Side-chain changes in a minibinder against a DUF397 domain-containing protein

The starting design was a helical minibinder of 92 residues that rested mainly through its first two helices on the strands and helices of a DUF397 domain-containing protein. The structures and binding effects described here came from structure prediction, so they are presumably sensible estimates, but none was measured.

Target sequence: MHHPIPDGVHDEVRNGMPARELGRQDWHRPWSDDAGGACVEVKKLADGRVAVRQSTDPDGPALLFTPREMTSFLAGVKAGEADFLL

Starting binder sequence: MSEEEFEKLLASLLFTAIFGHFAKHGFSSYNLYLSIFAPHFKVKEMSPEKRRELAKEVLDYYENNPEILEYFSPKTRETIKRDIEKLRKKVS

Computed backbone of the complex, before any changes:
Amino acid sequence: MHHPIPDGVHDEVRNGMPARELGRQDWHRPWSDDAGGACVEVKKLADGRVAVRQSTDPDGPALLFTPREMTSFLAGVKAGEADFLL
Amino acid sequence: MSEEEFEKLLASLLFTAIFGHFAKHGFSSYNLYLSIFAPHFKVKEMSPEKRRELAKEVLDYYENNPEILEYFSPKTRETIKRDIEKLRKKVS
Repeated sequence: MHHPIPDGVHDEVRNGMPARELGRQDWHRPWSDDAGGACVEVKKLADGRVAVRQSTDPDGPALLFTPREMTSFLAGVKAGEADFLL
Repeated sequence: MSEEEFEKLLASLLFTAIFGHFAKHGFSSYNLYLSIFAPHFKVKEMSPEKRRELAKEVLDYYENNPEILEYFSPKTRETIKRDIEKLRKKVS
């Protein structure tokens, strides 16, 4: 069997792919929805990336964070560096 | 529609536009809070005038970037289209 495109395994999980292709299990809604609708749901992938989807469109796109992006974001939030957005 | 209904409609379309934009383009860590956690809070804090200004920017984004709808399910695409028309009528 010819090896598919050299990064086929890595390219199977990509930003913007249909979230249902990441499986239906292990999606978490860590914060409650008080405003009648959309929440984000998050899933930690086996490779350490974090997938995010809209709860109202579980078949829609998944946004993928690398471990470094997620670590940087959480550190910045904890340090107050995103507070200018408030 | 009421100001509360407008606020919720605008926040929903902004959140969806941000989600579609980053599904296509990827994103940077500095925009993560706006993309995922803050849109409802930010719109709720705006004056009605600023909400109308933002609404026009959001509508312009959908008009200039129609391909982002293709990332969403067919049902969600139809909801987005209807909500865009509601928003357009509110600000025209």

On binder helix 1, F15 and T16 met target Q54, F19 lay across target V52, R53, Q54, P61 and L63, and the backbone of F22 and A23 hydrogen-bonded to target N15. Helix 2 brought Y33, F37 and their neighbours against a hydrophobic target surface that included F65, F73 and L85. Further along the binder, Y71 and F72 touched target P61, while S73 and T76 hydrogen-bonded to target D57. Each candidate was made from, and compared with, the best design up to that point, called the template.

The mutation S73->F made computed binding go down, and the starting design remained the template. This binder loop serine had hydrogen-bonded to target D57 through its backbone and its side chain. With phenylalanine, the complex could not be placed reliably. A likely reason is that a bulky ring with no hydroxyl is a poor partner for a carboxylate.

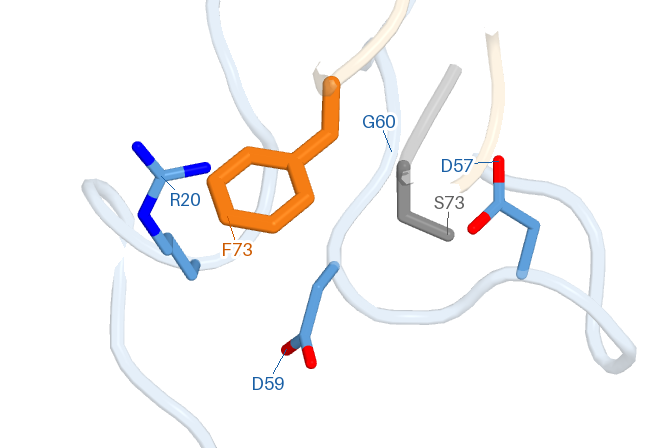
S73->F near target D57, D59 and G60, with the old side chain in gray, the new one in orange and target residues in blue. Here and below, any dashes link polar atoms that lie close in one sampled model; some don't hold up in repeat predictions, and the text doesn't count them.

The candidate with F19->R on helix 1 was predicted to bind worse and was dropped. Phenylalanine had covered the target strand from V52 to Q54, along with P61 and L63, whereas the arginine model was too uncertain to read contacts from. Burying a charge where a flat, nonpolar ring had fitted was probably costly.

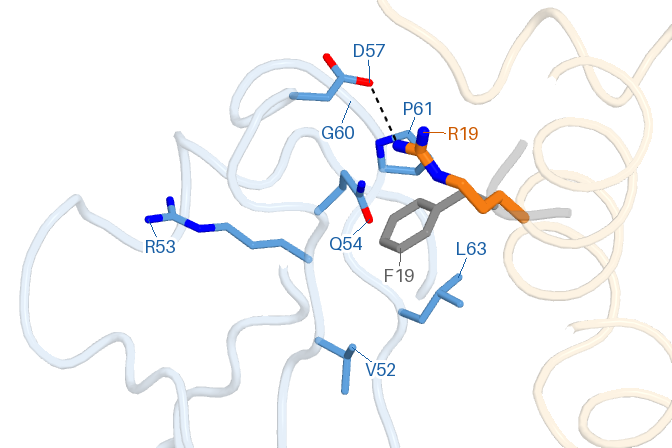
F19->R with target V52, R53, Q54, P61 and L63.

With F15->H, one turn earlier on that helix, the modelled interface improved, and this candidate became the template. Phenylalanine had touched target A38, V40 and Q54, and histidine kept only A38. However, binder F19 now reached target V40 and binder I36 reached target W31 and F73, although binder L34 lost target L85. The smaller, more polar ring may have let its neighbours settle closer.

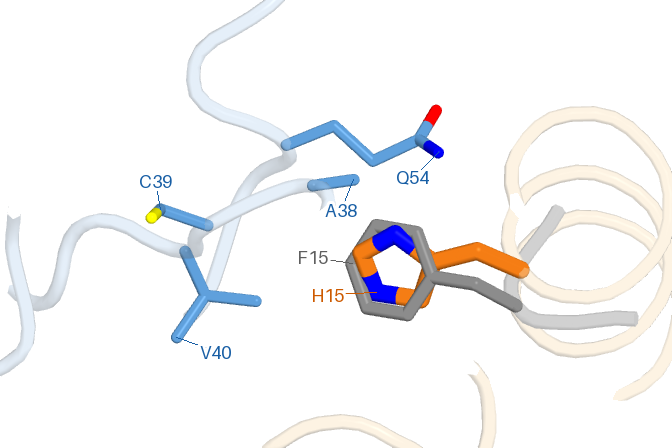
F15->H beside target A38, V40 and Q54.

Computed binding went down for H40->K/T76->N, so neither mutation was kept. On binder helix 3, H40 had rested against target G36 and G37 and hydrogen-bonded to the G37 backbone; lysine bonded to the backbone of target A38 instead. On helix 6, N76 met target D57 much as threonine had, while binder I36 lost target F73. The reduced packing may have mattered, but the effects of the two mutations could not be separated.

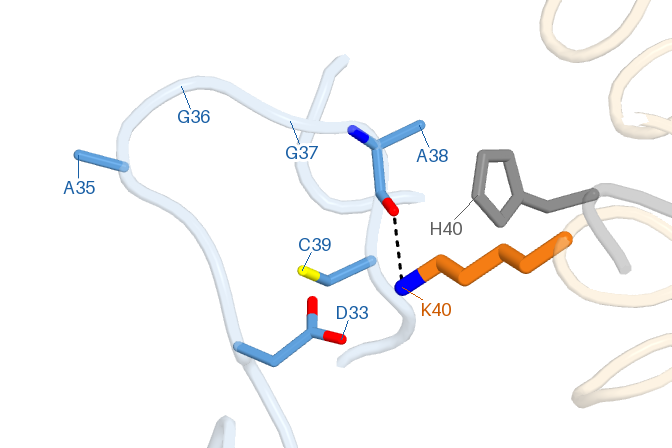
H40->K beside target G36, G37 and A38.

Y33->M on helix 2 was predicted to bind better and was carried forward. Tyrosine had leaned on target F73 and L85, whereas methionine lay against F65, E69 and F73, and the binder shifted on the target. Binder H15 gained a hydrogen bond to target Q54, and binder Y30 and L34 reached target F73. In exchange, binder L32 left target F65 and F73, and binder I36 left target W31. A flexible hydrophobic chain apparently allowed a better overall seating than the rigid ring.

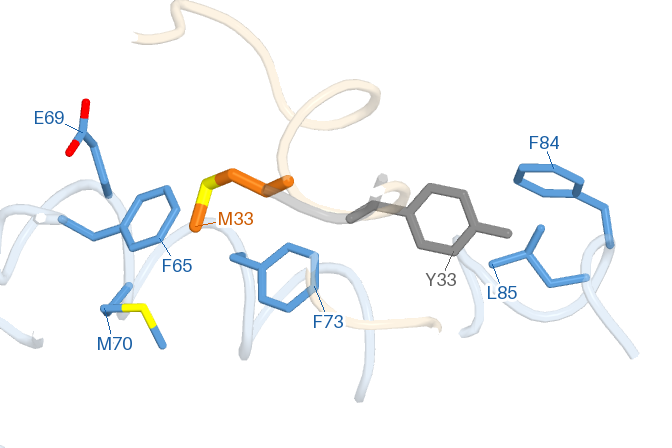
Y33->M among target F65, E69, F73 and L85.

After F19->L, the modelled interface deteriorated sharply, and the template kept its phenylalanine. That ring had spanned target V40, V52, R53, Q54 and L63, while leucine gave no trustworthy arrangement of the two proteins. Since leucine is also nonpolar, the position seemed to need the breadth and flatness of a ring as well as hydrophobicity.

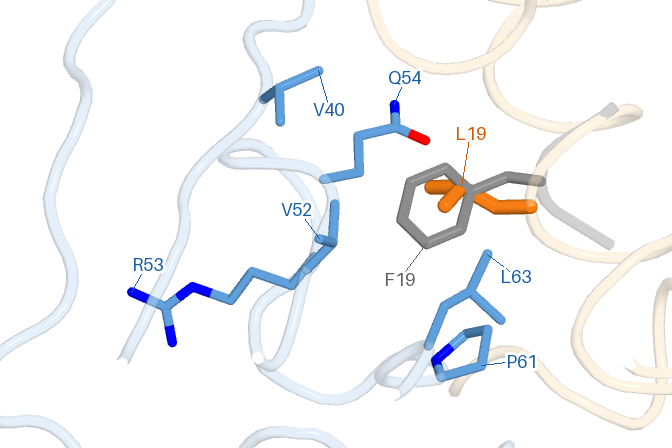
F19->L with target V40, V52, Q54 and L63.

For the helix 1 pair H15->Q/F22->M, computed binding went up, and both mutations entered the template. Glutamine retained the hydrogen bond to target Q54, and it also touched target A38 and bonded to its backbone, as an amide that both donates and accepts can do. Methionine preserved the backbone bond to target N15 and the contact with L63 while extending to F65. Binder L34 lost target F84. Either mutation, or both, could have supplied the gain.

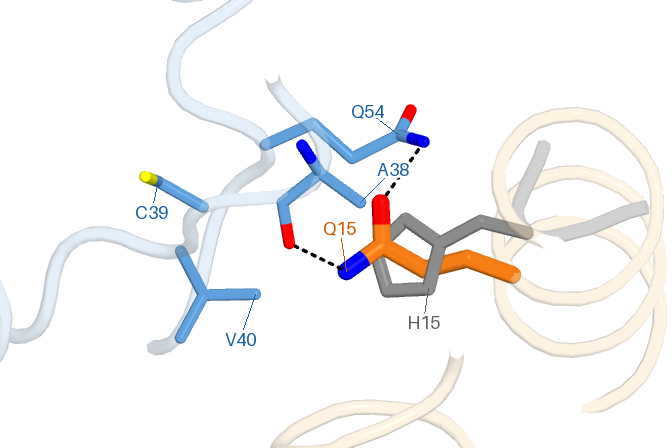
H15->Q beside target A38, V40 and Q54.

F27->P, in the loop between helices 1 and 2, left computed binding essentially unchanged and was not adopted. Phenylalanine had contacted target F65 and E69; proline stayed on F65 and exchanged E69 for N15. This suggested that the large ring brought little net benefit there.

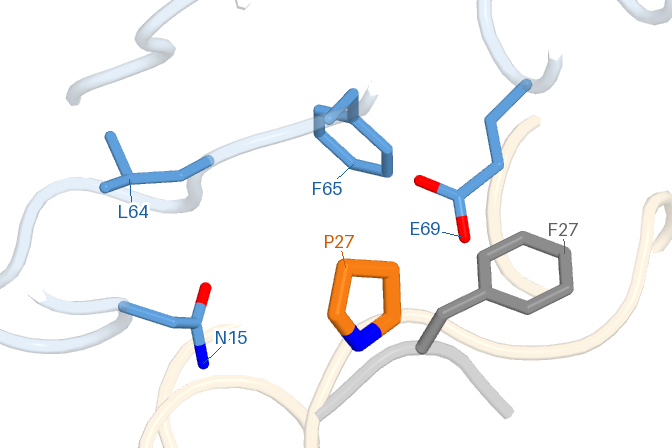
F27->P near target N15, F65 and E69.

The F19->Y candidate was predicted to bind worse and was set aside. Tyrosine hydrogen-bonded to the backbone of target V52 and P61 and lay against R53, Q54, P61 and L63, but it lacked phenylalanine's packing with V40 and V52. A buried hydroxyl has to give up its water, and the new bonds presumably did not repay that cost and the lost packing.

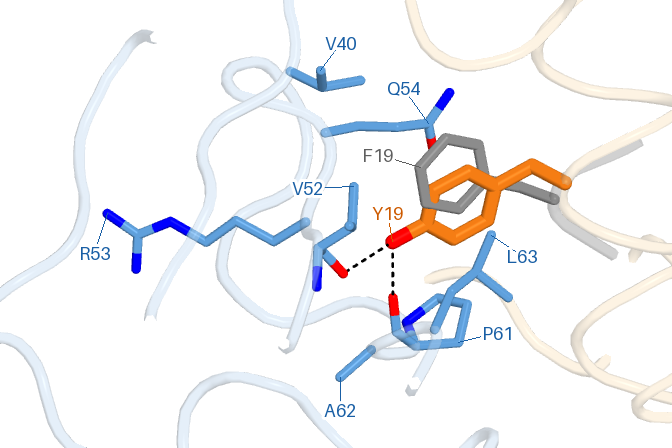
F19->Y with target V40, V52, P61 and L63.

With F41->K on helix 3, the modelled interface was about as good as before, and the template stayed as it was. Phenylalanine had touched target L85, while lysine found no lasting partner. That contact appeared dispensable, perhaps because it lay at the rim, where a lysine can turn toward solvent.

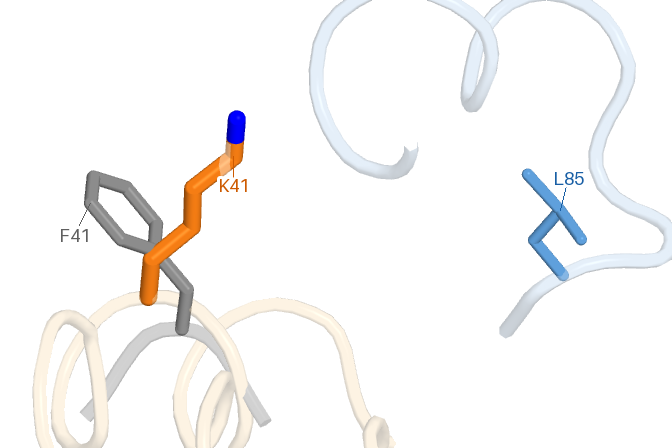
F41->K next to target L85.

M33->G/T76->S sent computed binding down, and both mutations were discarded. Glycine gave up methionine's packing against target F65 and F73, whereas serine maintained threonine's hydrogen bond and contact with target D57. Glycine was the likelier cause, since it leaves a gap and tends to destabilize helices, but neither mutation was tried alone.

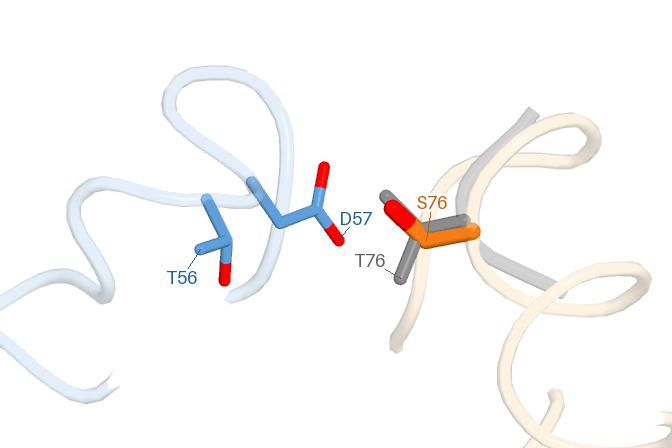
T76->S beside target T56 and D57.

A23->H on helix 1 was predicted to bind far worse, so alanine stayed. It had sat against target P61 while its backbone hydrogen-bonded to target N15. The histidine candidate had no dependable placement on the target. Where a helix approaches closely enough to bond through its backbone, there may be room for little more than a methyl group.

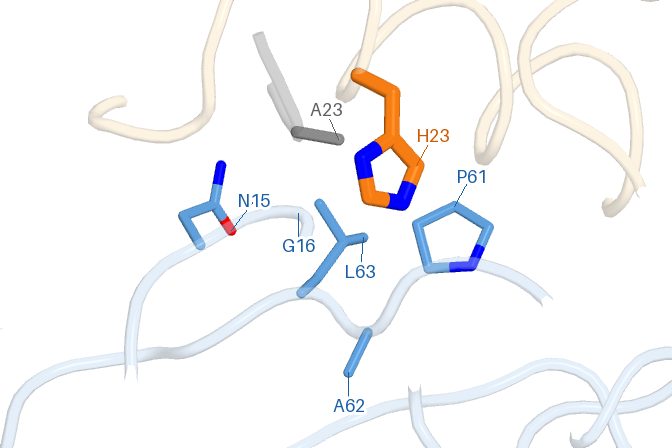
A23->H near target N15, P61 and L63.

With M33->Y, which restored the starting residue, the modelled interface deteriorated greatly, and methionine was retained. The binder shifted, and tyrosine lay against target F73, V77 and A82 rather than F65 and F73, bonding to the backbone of F73 and V77. Binder L32 regained target F65 and F73, and binder I36 regained target W31, but binder M22 lost target F65, and binder Y30 and L34 lost target F73. Much of the earlier rearrangement was thus undone, suggesting that the seating of helix 2 mattered more than added hydrogen bonds.

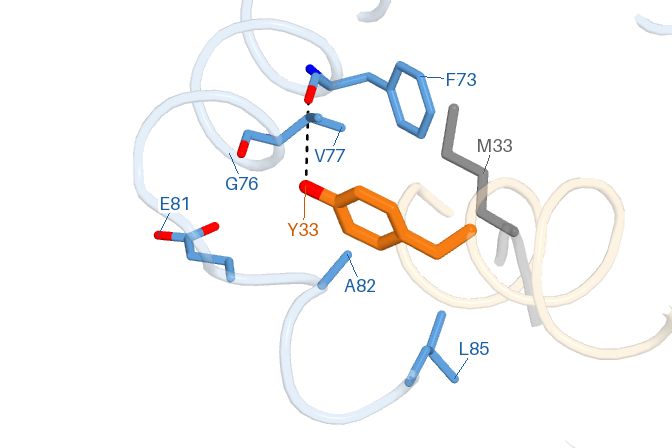
M33->Y with target F73, V77 and A82, the old binder superimposed on the new pose.

Computed binding went up with the loop mutation F27->V, which joined the template. Valine gave up phenylalanine's contacts with target F65 and E69 and made no persistent ones of its own, but binder F37 now reached target F65 and M70. The benefit was probably indirect, through the fit of helix 2. Smaller size alone did not explain it, because proline had made little difference; valine may have freed space without constraining the loop in the same way.

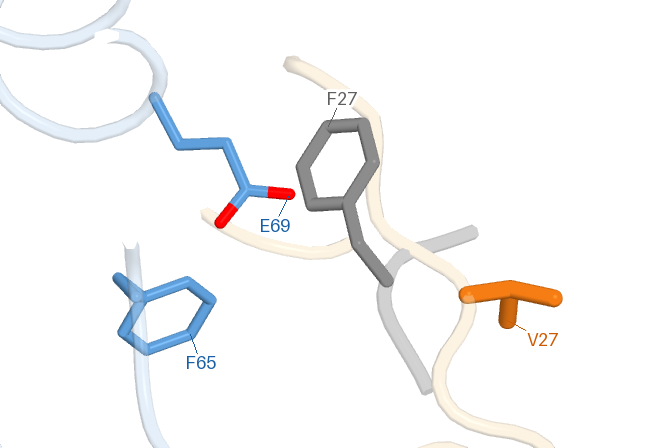
F27->V near target F65 and E69.

The Q15->S candidate was predicted to bind worse, leaving glutamine in place. Glutamine had bridged target Q54 and the backbone of A38, whereas serine only grazed Q54. Binder F37 also lost target F65 and M70. Serine is polar too, but it was probably too short to span this gap.

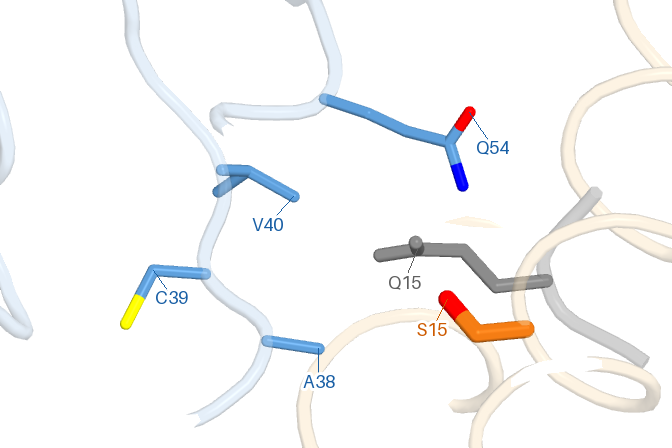
Q15->S beside target A38 and Q54.

With M22->R, computed binding went down steeply, and the template was unchanged. Like methionine, arginine touched target L63 and F65 and kept the backbone bond to N15, so the local contacts did not explain the drop. Elsewhere, binder Y30 lost target E81 and binder F37 lost target F65 and M70. Holding a charged group against a nonpolar patch was a plausible penalty.

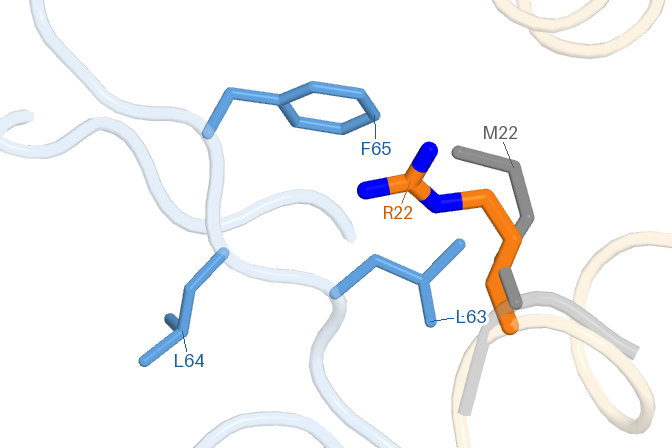
M22->R with target L63, L64 and F65.

The best design overall carried F15->Q/F22->M/F27->V/Y33->M relative to the start. It was predicted to bind far better than the starting design, and its interface was modelled with confidence.

Final binder sequence: MSEEEFEKLLASLLQTAIFGHMAKHGVSSYNLMLSIFAPHFKVKEMSPEKRRELAKEVLDYYENNPEILEYFSPKTRETIKRDIEKLRKKVS

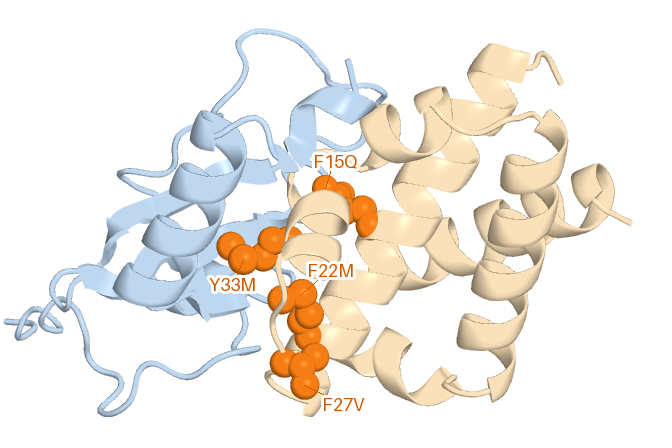
The whole final complex, with the target in pale blue, the binder in pale orange and the side chains that differ from the start as orange spheres.

Against this target, the predictions favored a hydrophobic centre flanked by well-placed polar groups. At binder position 19, phenylalanine suited target V40, V52 and L63 better than leucine, tyrosine or arginine, and position 23 did far better as a small alanine than as histidine. Methionine at 33 suited target F65 and F73, with binder Y30, L34 and F37 extending the packing around it. Methionine at 22 and glutamine at 15 were favored as a pair, the first covering target L63 and F65 and the second linking target A38 and Q54. Small hydroxyl-bearing residues at binder 73 and 76 held target D57, while valine at 27 helped without a steady contact of its own.

The predictions argued against charge at binder 19 or 22, bulky rings at 23 or 73, tyrosine and probably glycine at 33, and a side chain as short as serine at 15. They also gave no reward for extra hydrogen bonds at 19 or 33 when these came with disturbed hydrophobic packing.